Side-chain replacements in a minibinder against a winged helix-turn-helix protein

The starting design was an 87-residue minibinder whose two helices lay along a long helix near the C-terminus of its target, a winged helix-turn-helix domain-containing protein from Streptosporangium.

Target sequence: MRRTKQMVEKTGQPAYLQIVDELRGQIRTGSLTPGTALPSIAQLGERFDVSASVVKAAISVLRTEGLVIGQQGKGVFVRQPPAEAPRPETPDVNAEILDQLAQTRQSVKELGDRLAALEAAVFAEPK

Starting binder sequence: SHAEEAEEIGALLALSDTQLHAILRHLEAQGPNPEFAEATRQTKSLIEAVAALRARLAIASRQVMRNRRERRERRARNGLPPPEDDD

Here is the predicted structure of the unmutated complex.
């Protein structure tokens, strides 16, 4: 069972939570090495056969759980284990929260666009 | 299908609501801090926007189900088999 593609199951659980469970497991086992970047959104979308919106949702959950952290201009990284000694410089927790706000703002805009498209389709009058 | 799209939008809006409240909690825990006043305002505004989108989605979801029912009734009156799922 190699890793060219992983399918999300239709189990009643939202697709993004299934991806969260898989990635959380990879972080816990070390398959996703602490301190390294996650695969790109495009790579994860291809791997799991899901849209970018679903991948972004999964990553946002992992960021909220503190398992990954965004680094401006560099991507999203697997966080070093909490058992590591305190970092010499203070982590920029506030910059992380502001980036999460910016990402959520963009996601809400995209969902508004999708909802408008759905509304247009479903309120078009059938005969 | 339109039903599947409505379900996905709903799940993602619910996630956004949860995350915005977590962000707001973090910002308010900083205490009175003018540095974060704009972010706090934006977060509260987004919480309201998400609630409005969820209300609009509820209406659209009911229309999805009504359209599906009306198609099935129209086809039955014309002696046709029921349609496949909603497009």

The binder's L12, L13, L20 and I23 in helix 1, and L46, V50, L53 and L57 in helix 2, covered a largely hydrophobic stripe on the target from Q100 to L115. Binder E5 and E8 formed salt bridges with target R114, while binder A11, L12 and L15 reached the target's N-terminal region. All structures, and all verdicts on whether binding rose, fell or held, were computed rather than measured. Each candidate was built on the best design so far, the baseline, and compared with it.

E5H/L12F was predicted to leave binding about the same and was not kept. Histidine gave up the salt bridge to target R114, while phenylalanine retained target Y16 and L111 and added S53, V54 and A57. Extra packing may have offset the lost charge pair.

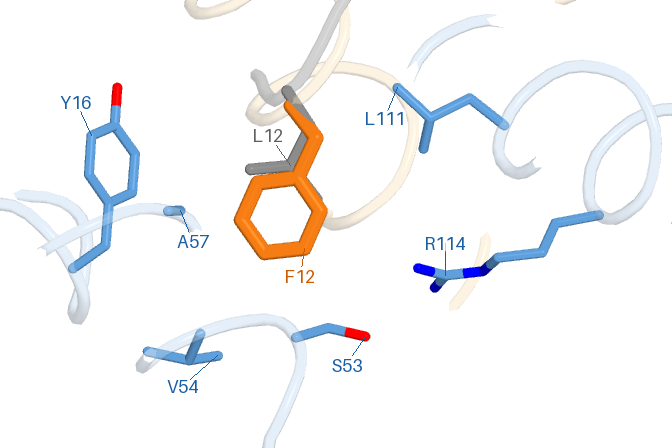
L12F near target Y16, S53, V54, A57, L111 and R114, with the old side chain gray, the new one orange and target residues blue. Each close-up shows one of several predicted models, with close polar atoms joined by dashes; the text counts only contacts that most of the models share.

With T43S/R74I, predicted binding held steady. Serine, like threonine, only grazed target L101. Isoleucine could not make arginine's hydrogen bond to the backbone of target K127, which suggested that this peripheral bond mattered little.

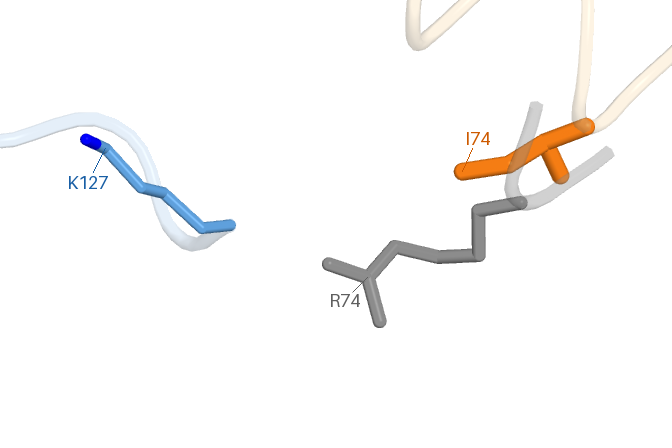
R74I and target K127.

Q30T/R74Y also brought no clear change in predicted binding. Binder Q30 had only brushed target N94, and R74 again gave up its bond to target K127. Neither new side chain found a lasting partner.

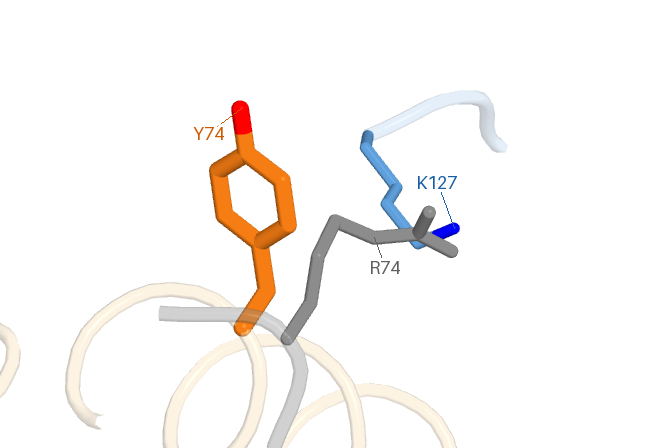
R74Y and target K127.

H26Y/Q63E was predicted to preserve binding. Tyrosine kept histidine's hydrogen bond to target N94 and its packing on I97, and also reached V93. Glutamate rested on target V122 and F123 just as the similarly shaped glutamine had.

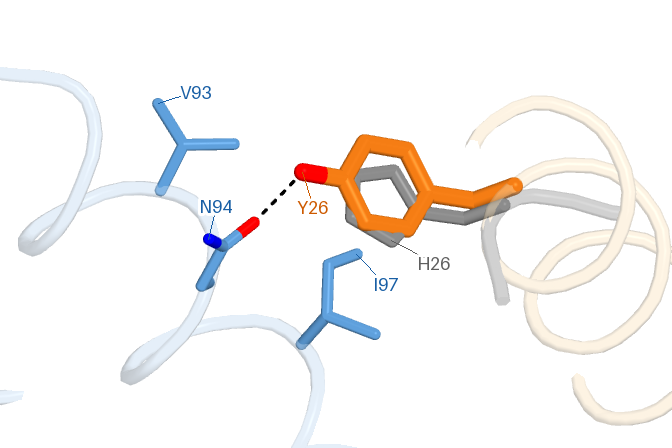
H26Y beside target V93, N94 and I97.

For L46F/L53F, the prediction was essentially unchanged binding. Both rings kept the leucines' contacts, with binder F46 adding target K109 and binder F53 adding target V108. There was evidently room for larger side chains, but no clear reward.

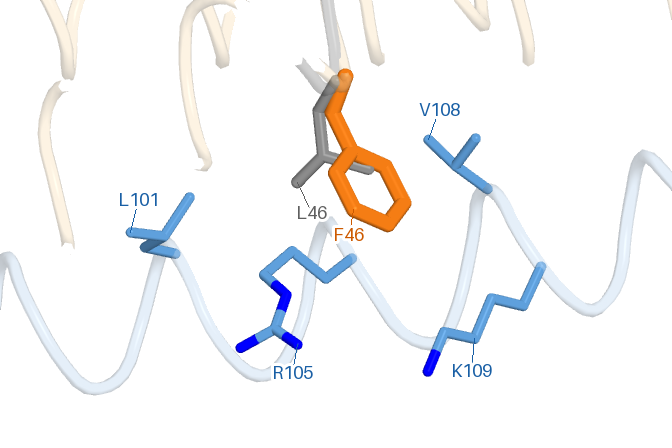
L46F with target L101, R105, V108 and K109.

L46V/L57D likewise made little difference to predicted binding. The smaller valine still met target R105 and V108, and aspartate still lay against target L115. A charge beside leucine is usually costly, and the contacts did not explain this tolerance.

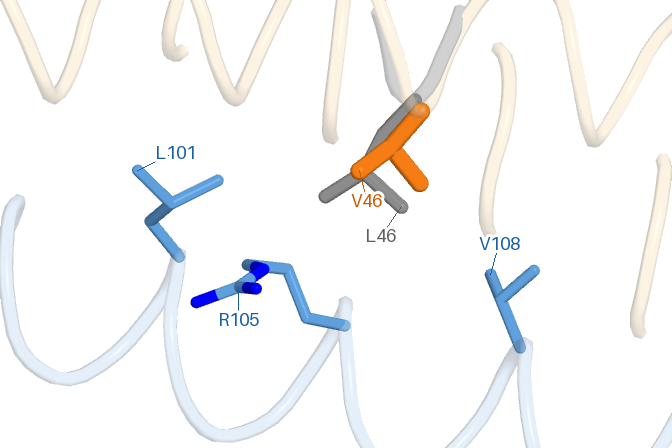
L46V with target L101, R105 and V108.

The candidate L53F/Q63R was predicted to bind about as well as the baseline. Phenylalanine again spanned target V108, G112 and L115, and arginine stayed on target V122 and F123. Binder position 63 had now accepted either charge, probably because it packed through the carbon part of its side chain.

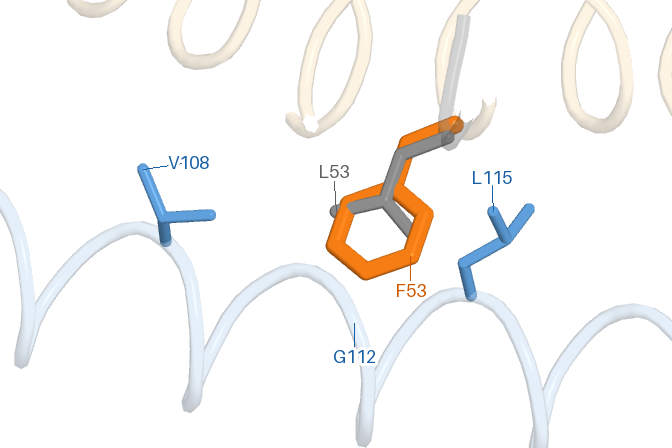
L53F against target V108, G112 and L115.

A11N/L46W was predicted neither to improve nor to impair binding. Asparagine stayed against target P14, and tryptophan covered target R105, V108 and K109, as phenylalanine had. Size seemed to matter little at binder position 46, and the starting design remained the baseline.

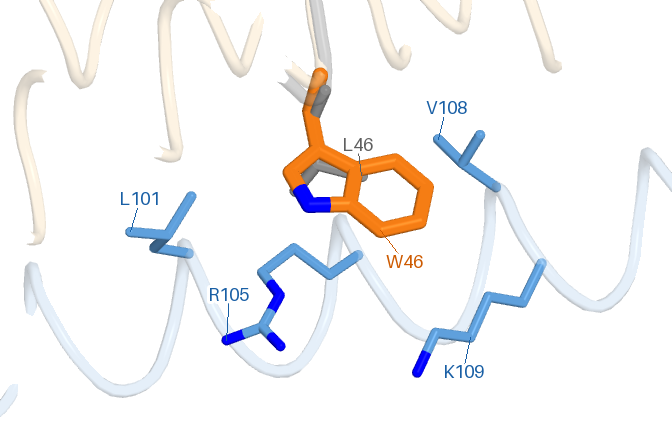
L46W with target L101, R105, V108 and K109.

L12K/H26W was predicted to improve binding and became the baseline. Tryptophan laid its broad ring on target V93 and I97, giving up the hydrogen bond to N94. Lysine kept target L111 but left Y16, and brought its positive charge close to that of target R114. Binder A11 and L15 also lost contacts in the target's N-terminal region. Better hydrophobic cover by tryptophan may have helped, but tyrosine had reached the same residues without benefit, and neither replacement was tested alone.

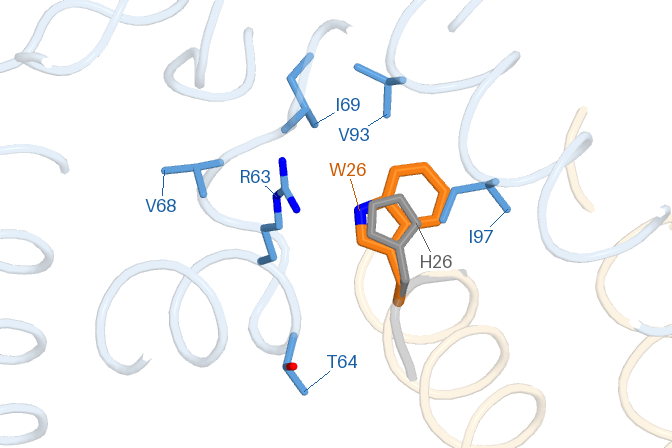
H26W with target residues including V93 and I97, the old binder laid onto the new pose.

Adding L27A/R74I left predicted binding where it was. Alanine was too short to maintain leucine's contact with target I97, and isoleucine lost arginine's faint touch on target P126 and K127. Both binder positions appeared dispensable.

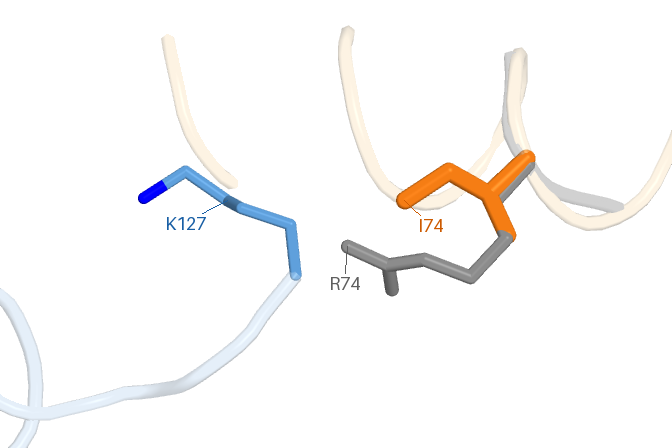
R74I and target K127, with the old binder laid onto the new pose.

E8Q/A39H had no appreciable effect on predicted binding. Glutamine turned the salt bridge with target R114 into a hydrogen bond, while histidine packed against target L98 and L101, which alanine had scarcely reached. A small loss and a small gain may have cancelled.

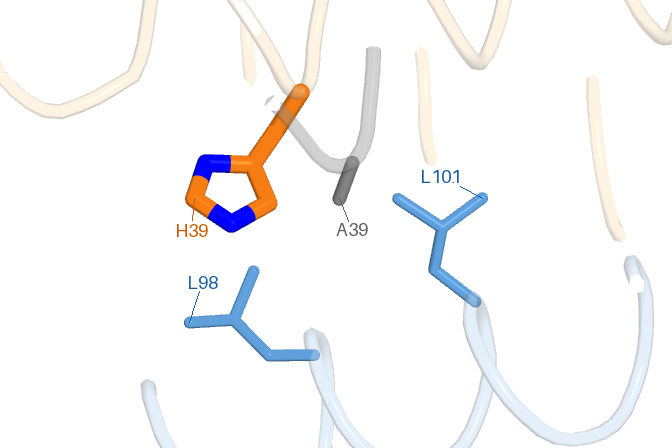
A39H beside target L98 and L101.

I23R/Q42T was predicted to improve binding, and it was carried forward. Isoleucine had packed on target Q100 and L101, whereas arginine lay along I97 and hydrogen-bonded to Q100, a good use of its long carbon stem and polar tip. Threonine traded glutamine's hydrogen bond with target R105 for packing on L101. The pose shifted, giving binder E35 a backbone hydrogen bond to target N94 and bringing binder E38 onto target L98. The gain may have come from this reseating as a whole.

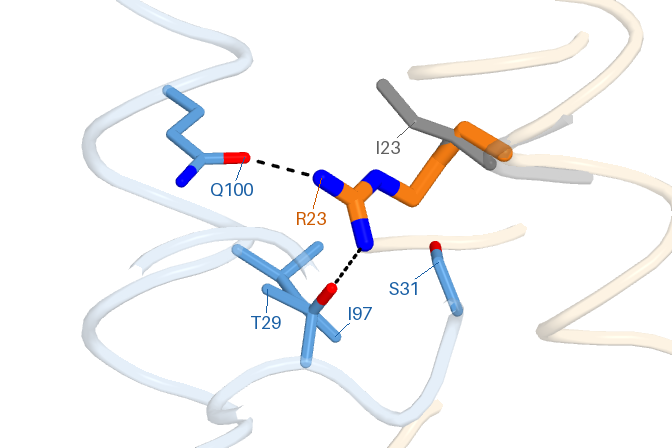
I23R with target residues including I97 and Q100, the old binder laid onto the new pose.

A39L/V50W was predicted to impair binding severely and was discarded. Leucine pressed onto target I97, L98 and L101, where alanine had made only light contact. Tryptophan spread beyond valine's partner, target V108, to T104, S107 and L111. Meanwhile, binder E35 lost its backbone bond, E38 left target L98, and L53 left target G112. The added bulk may have wedged the helices apart, although which replacement did so was unresolved.

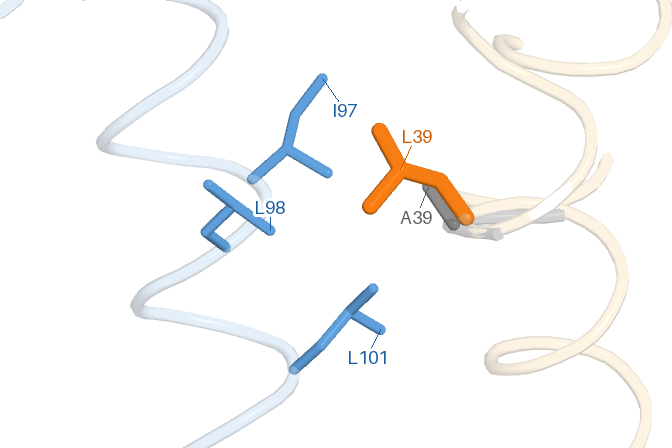
A39L against target I97, L98 and L101, with the old binder laid onto the new pose.

Predicted binding stayed level with H2K/T43N. Lysine converted histidine's hydrogen bond with target E125 into a salt bridge, kept L118 and exchanged V122 for A121. Asparagine touched target L101 more fully than threonine had. An exposed salt bridge competes with water, which may explain the small return.

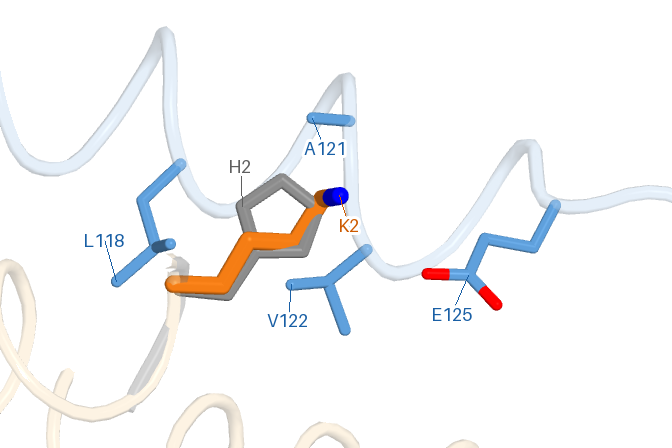
H2K near target L118, A121, V122 and E125, with the old binder laid onto the new pose.

E35V/L53F was predicted to maintain binding. Valine reached target T90 and preserved the hydrogen bond to target N94, which came from the binder's backbone and so needed no particular side chain. Phenylalanine once more added target V108 without evident benefit.

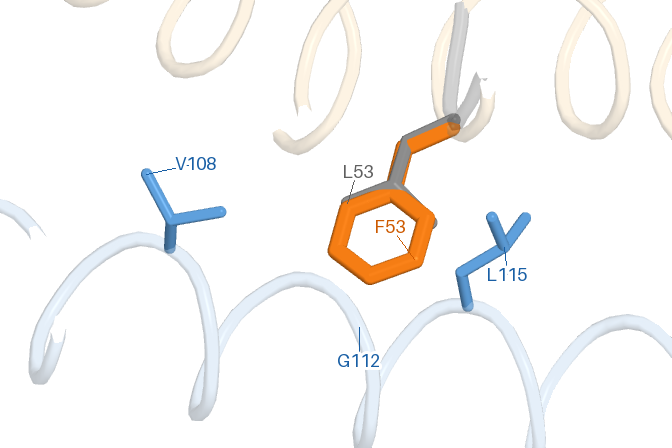
L53F against target V108, G112 and L115, with the old binder laid onto the new pose.

For E35R/E38Q, binding was predicted to stay much the same. Arginine retained the backbone bond and packing at target N94, and glutamine replaced glutamate against target L98. Neither contact seemed to depend on a negative charge.

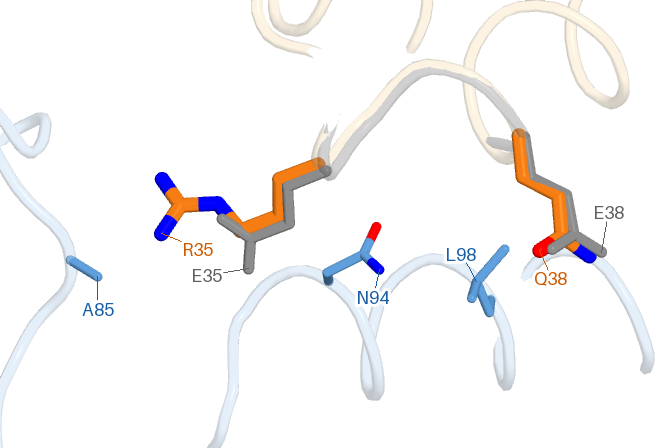
E35R/E38Q with target A85, N94 and L98, the old binder laid onto the new pose.

K12L/F36Q was predicted to impair binding, so the baseline stood. Leucine removed the like charge near target R114 and packed on S53 and L111, and binder L15 regained contacts in the target's N-terminal region. Glutamine, however, only skimmed target N94, whereas phenylalanine had covered N94 and I97. Losing the ring was a plausible cause, but undoing the earlier L12K could also have contributed.

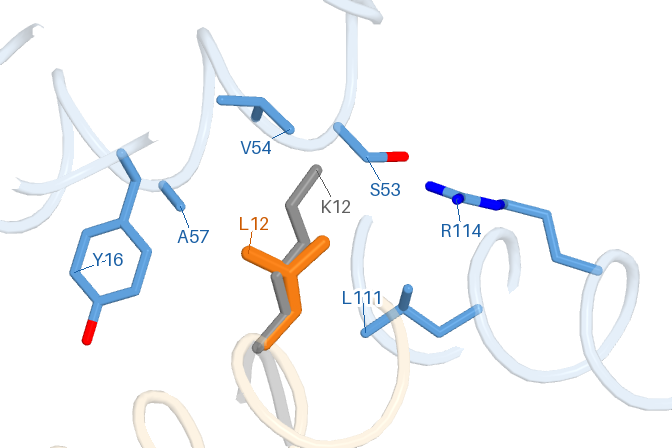
K12L near target Y16, S53, V54, A57, L111 and R114, with the old binder laid onto the new pose.

F36S/T42W was predicted to impair binding sharply and was set aside. Serine made no lasting contact in place of phenylalanine, and tryptophan extended from threonine's partner, target L101, to A102 and R105. The pose moved, and binder E35 and E38 lost their hold on target N94 and L98. This again suggested a role for binder F36, though crowding at position 42 was also possible.

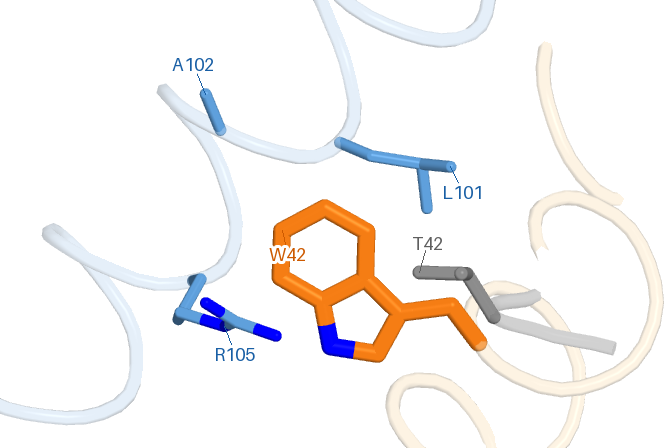
T42W beside target L101, A102 and R105.

The best design overall carried L12K/I23R/H26W/Q42T. It was predicted to bind far better than the starting design, with a confidently modelled interface.

Final binder sequence: SHAEEAEEIGAKLALSDTQLHARLRWLEAQGPNPEFAEATRTTKSLIEAVAALRARLAIASRQVMRNRRERRERRARNGLPPPEDDD

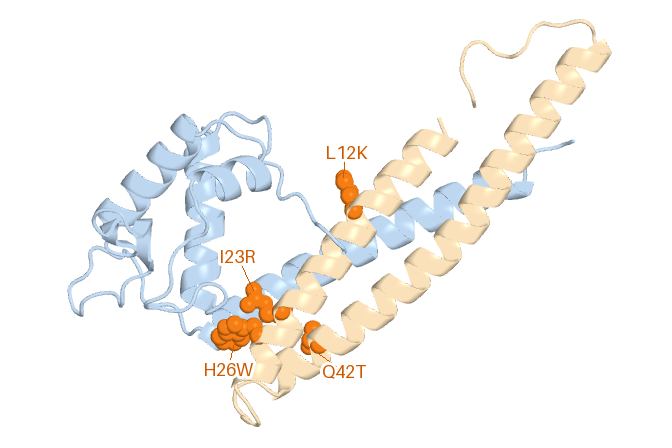
The whole final complex, with the target pale blue, the binder pale orange and side chains that differ from the start as orange spheres.

The predictions favored a binder that followed the target's long helix from N94 to F123. Near target N94 to L101, they favored aromatic rings at binder positions 26 and 36, an arginine at 23 able to reach target Q100, and a compact threonine at 42. Binder K12 accompanied these, although its own contribution remained uncertain. Farther along, hydrophobic binder L13, L20, V50, L53 and V64 covered target T104, V108, L111, L115 and V122, flanked by salt bridges from binder E5 and E8 to target R114 and from binder R56 to target E119.

Binder positions 35, 46, 63 and 74 tolerated varied side chains, and extra contact with the target's N-terminal region brought no evident advantage. The predictions argued against replacing binder F36 with a polar residue, and against added bulk at positions 39 and 50 together or at 42, with the caution that all these replacements were tested in pairs.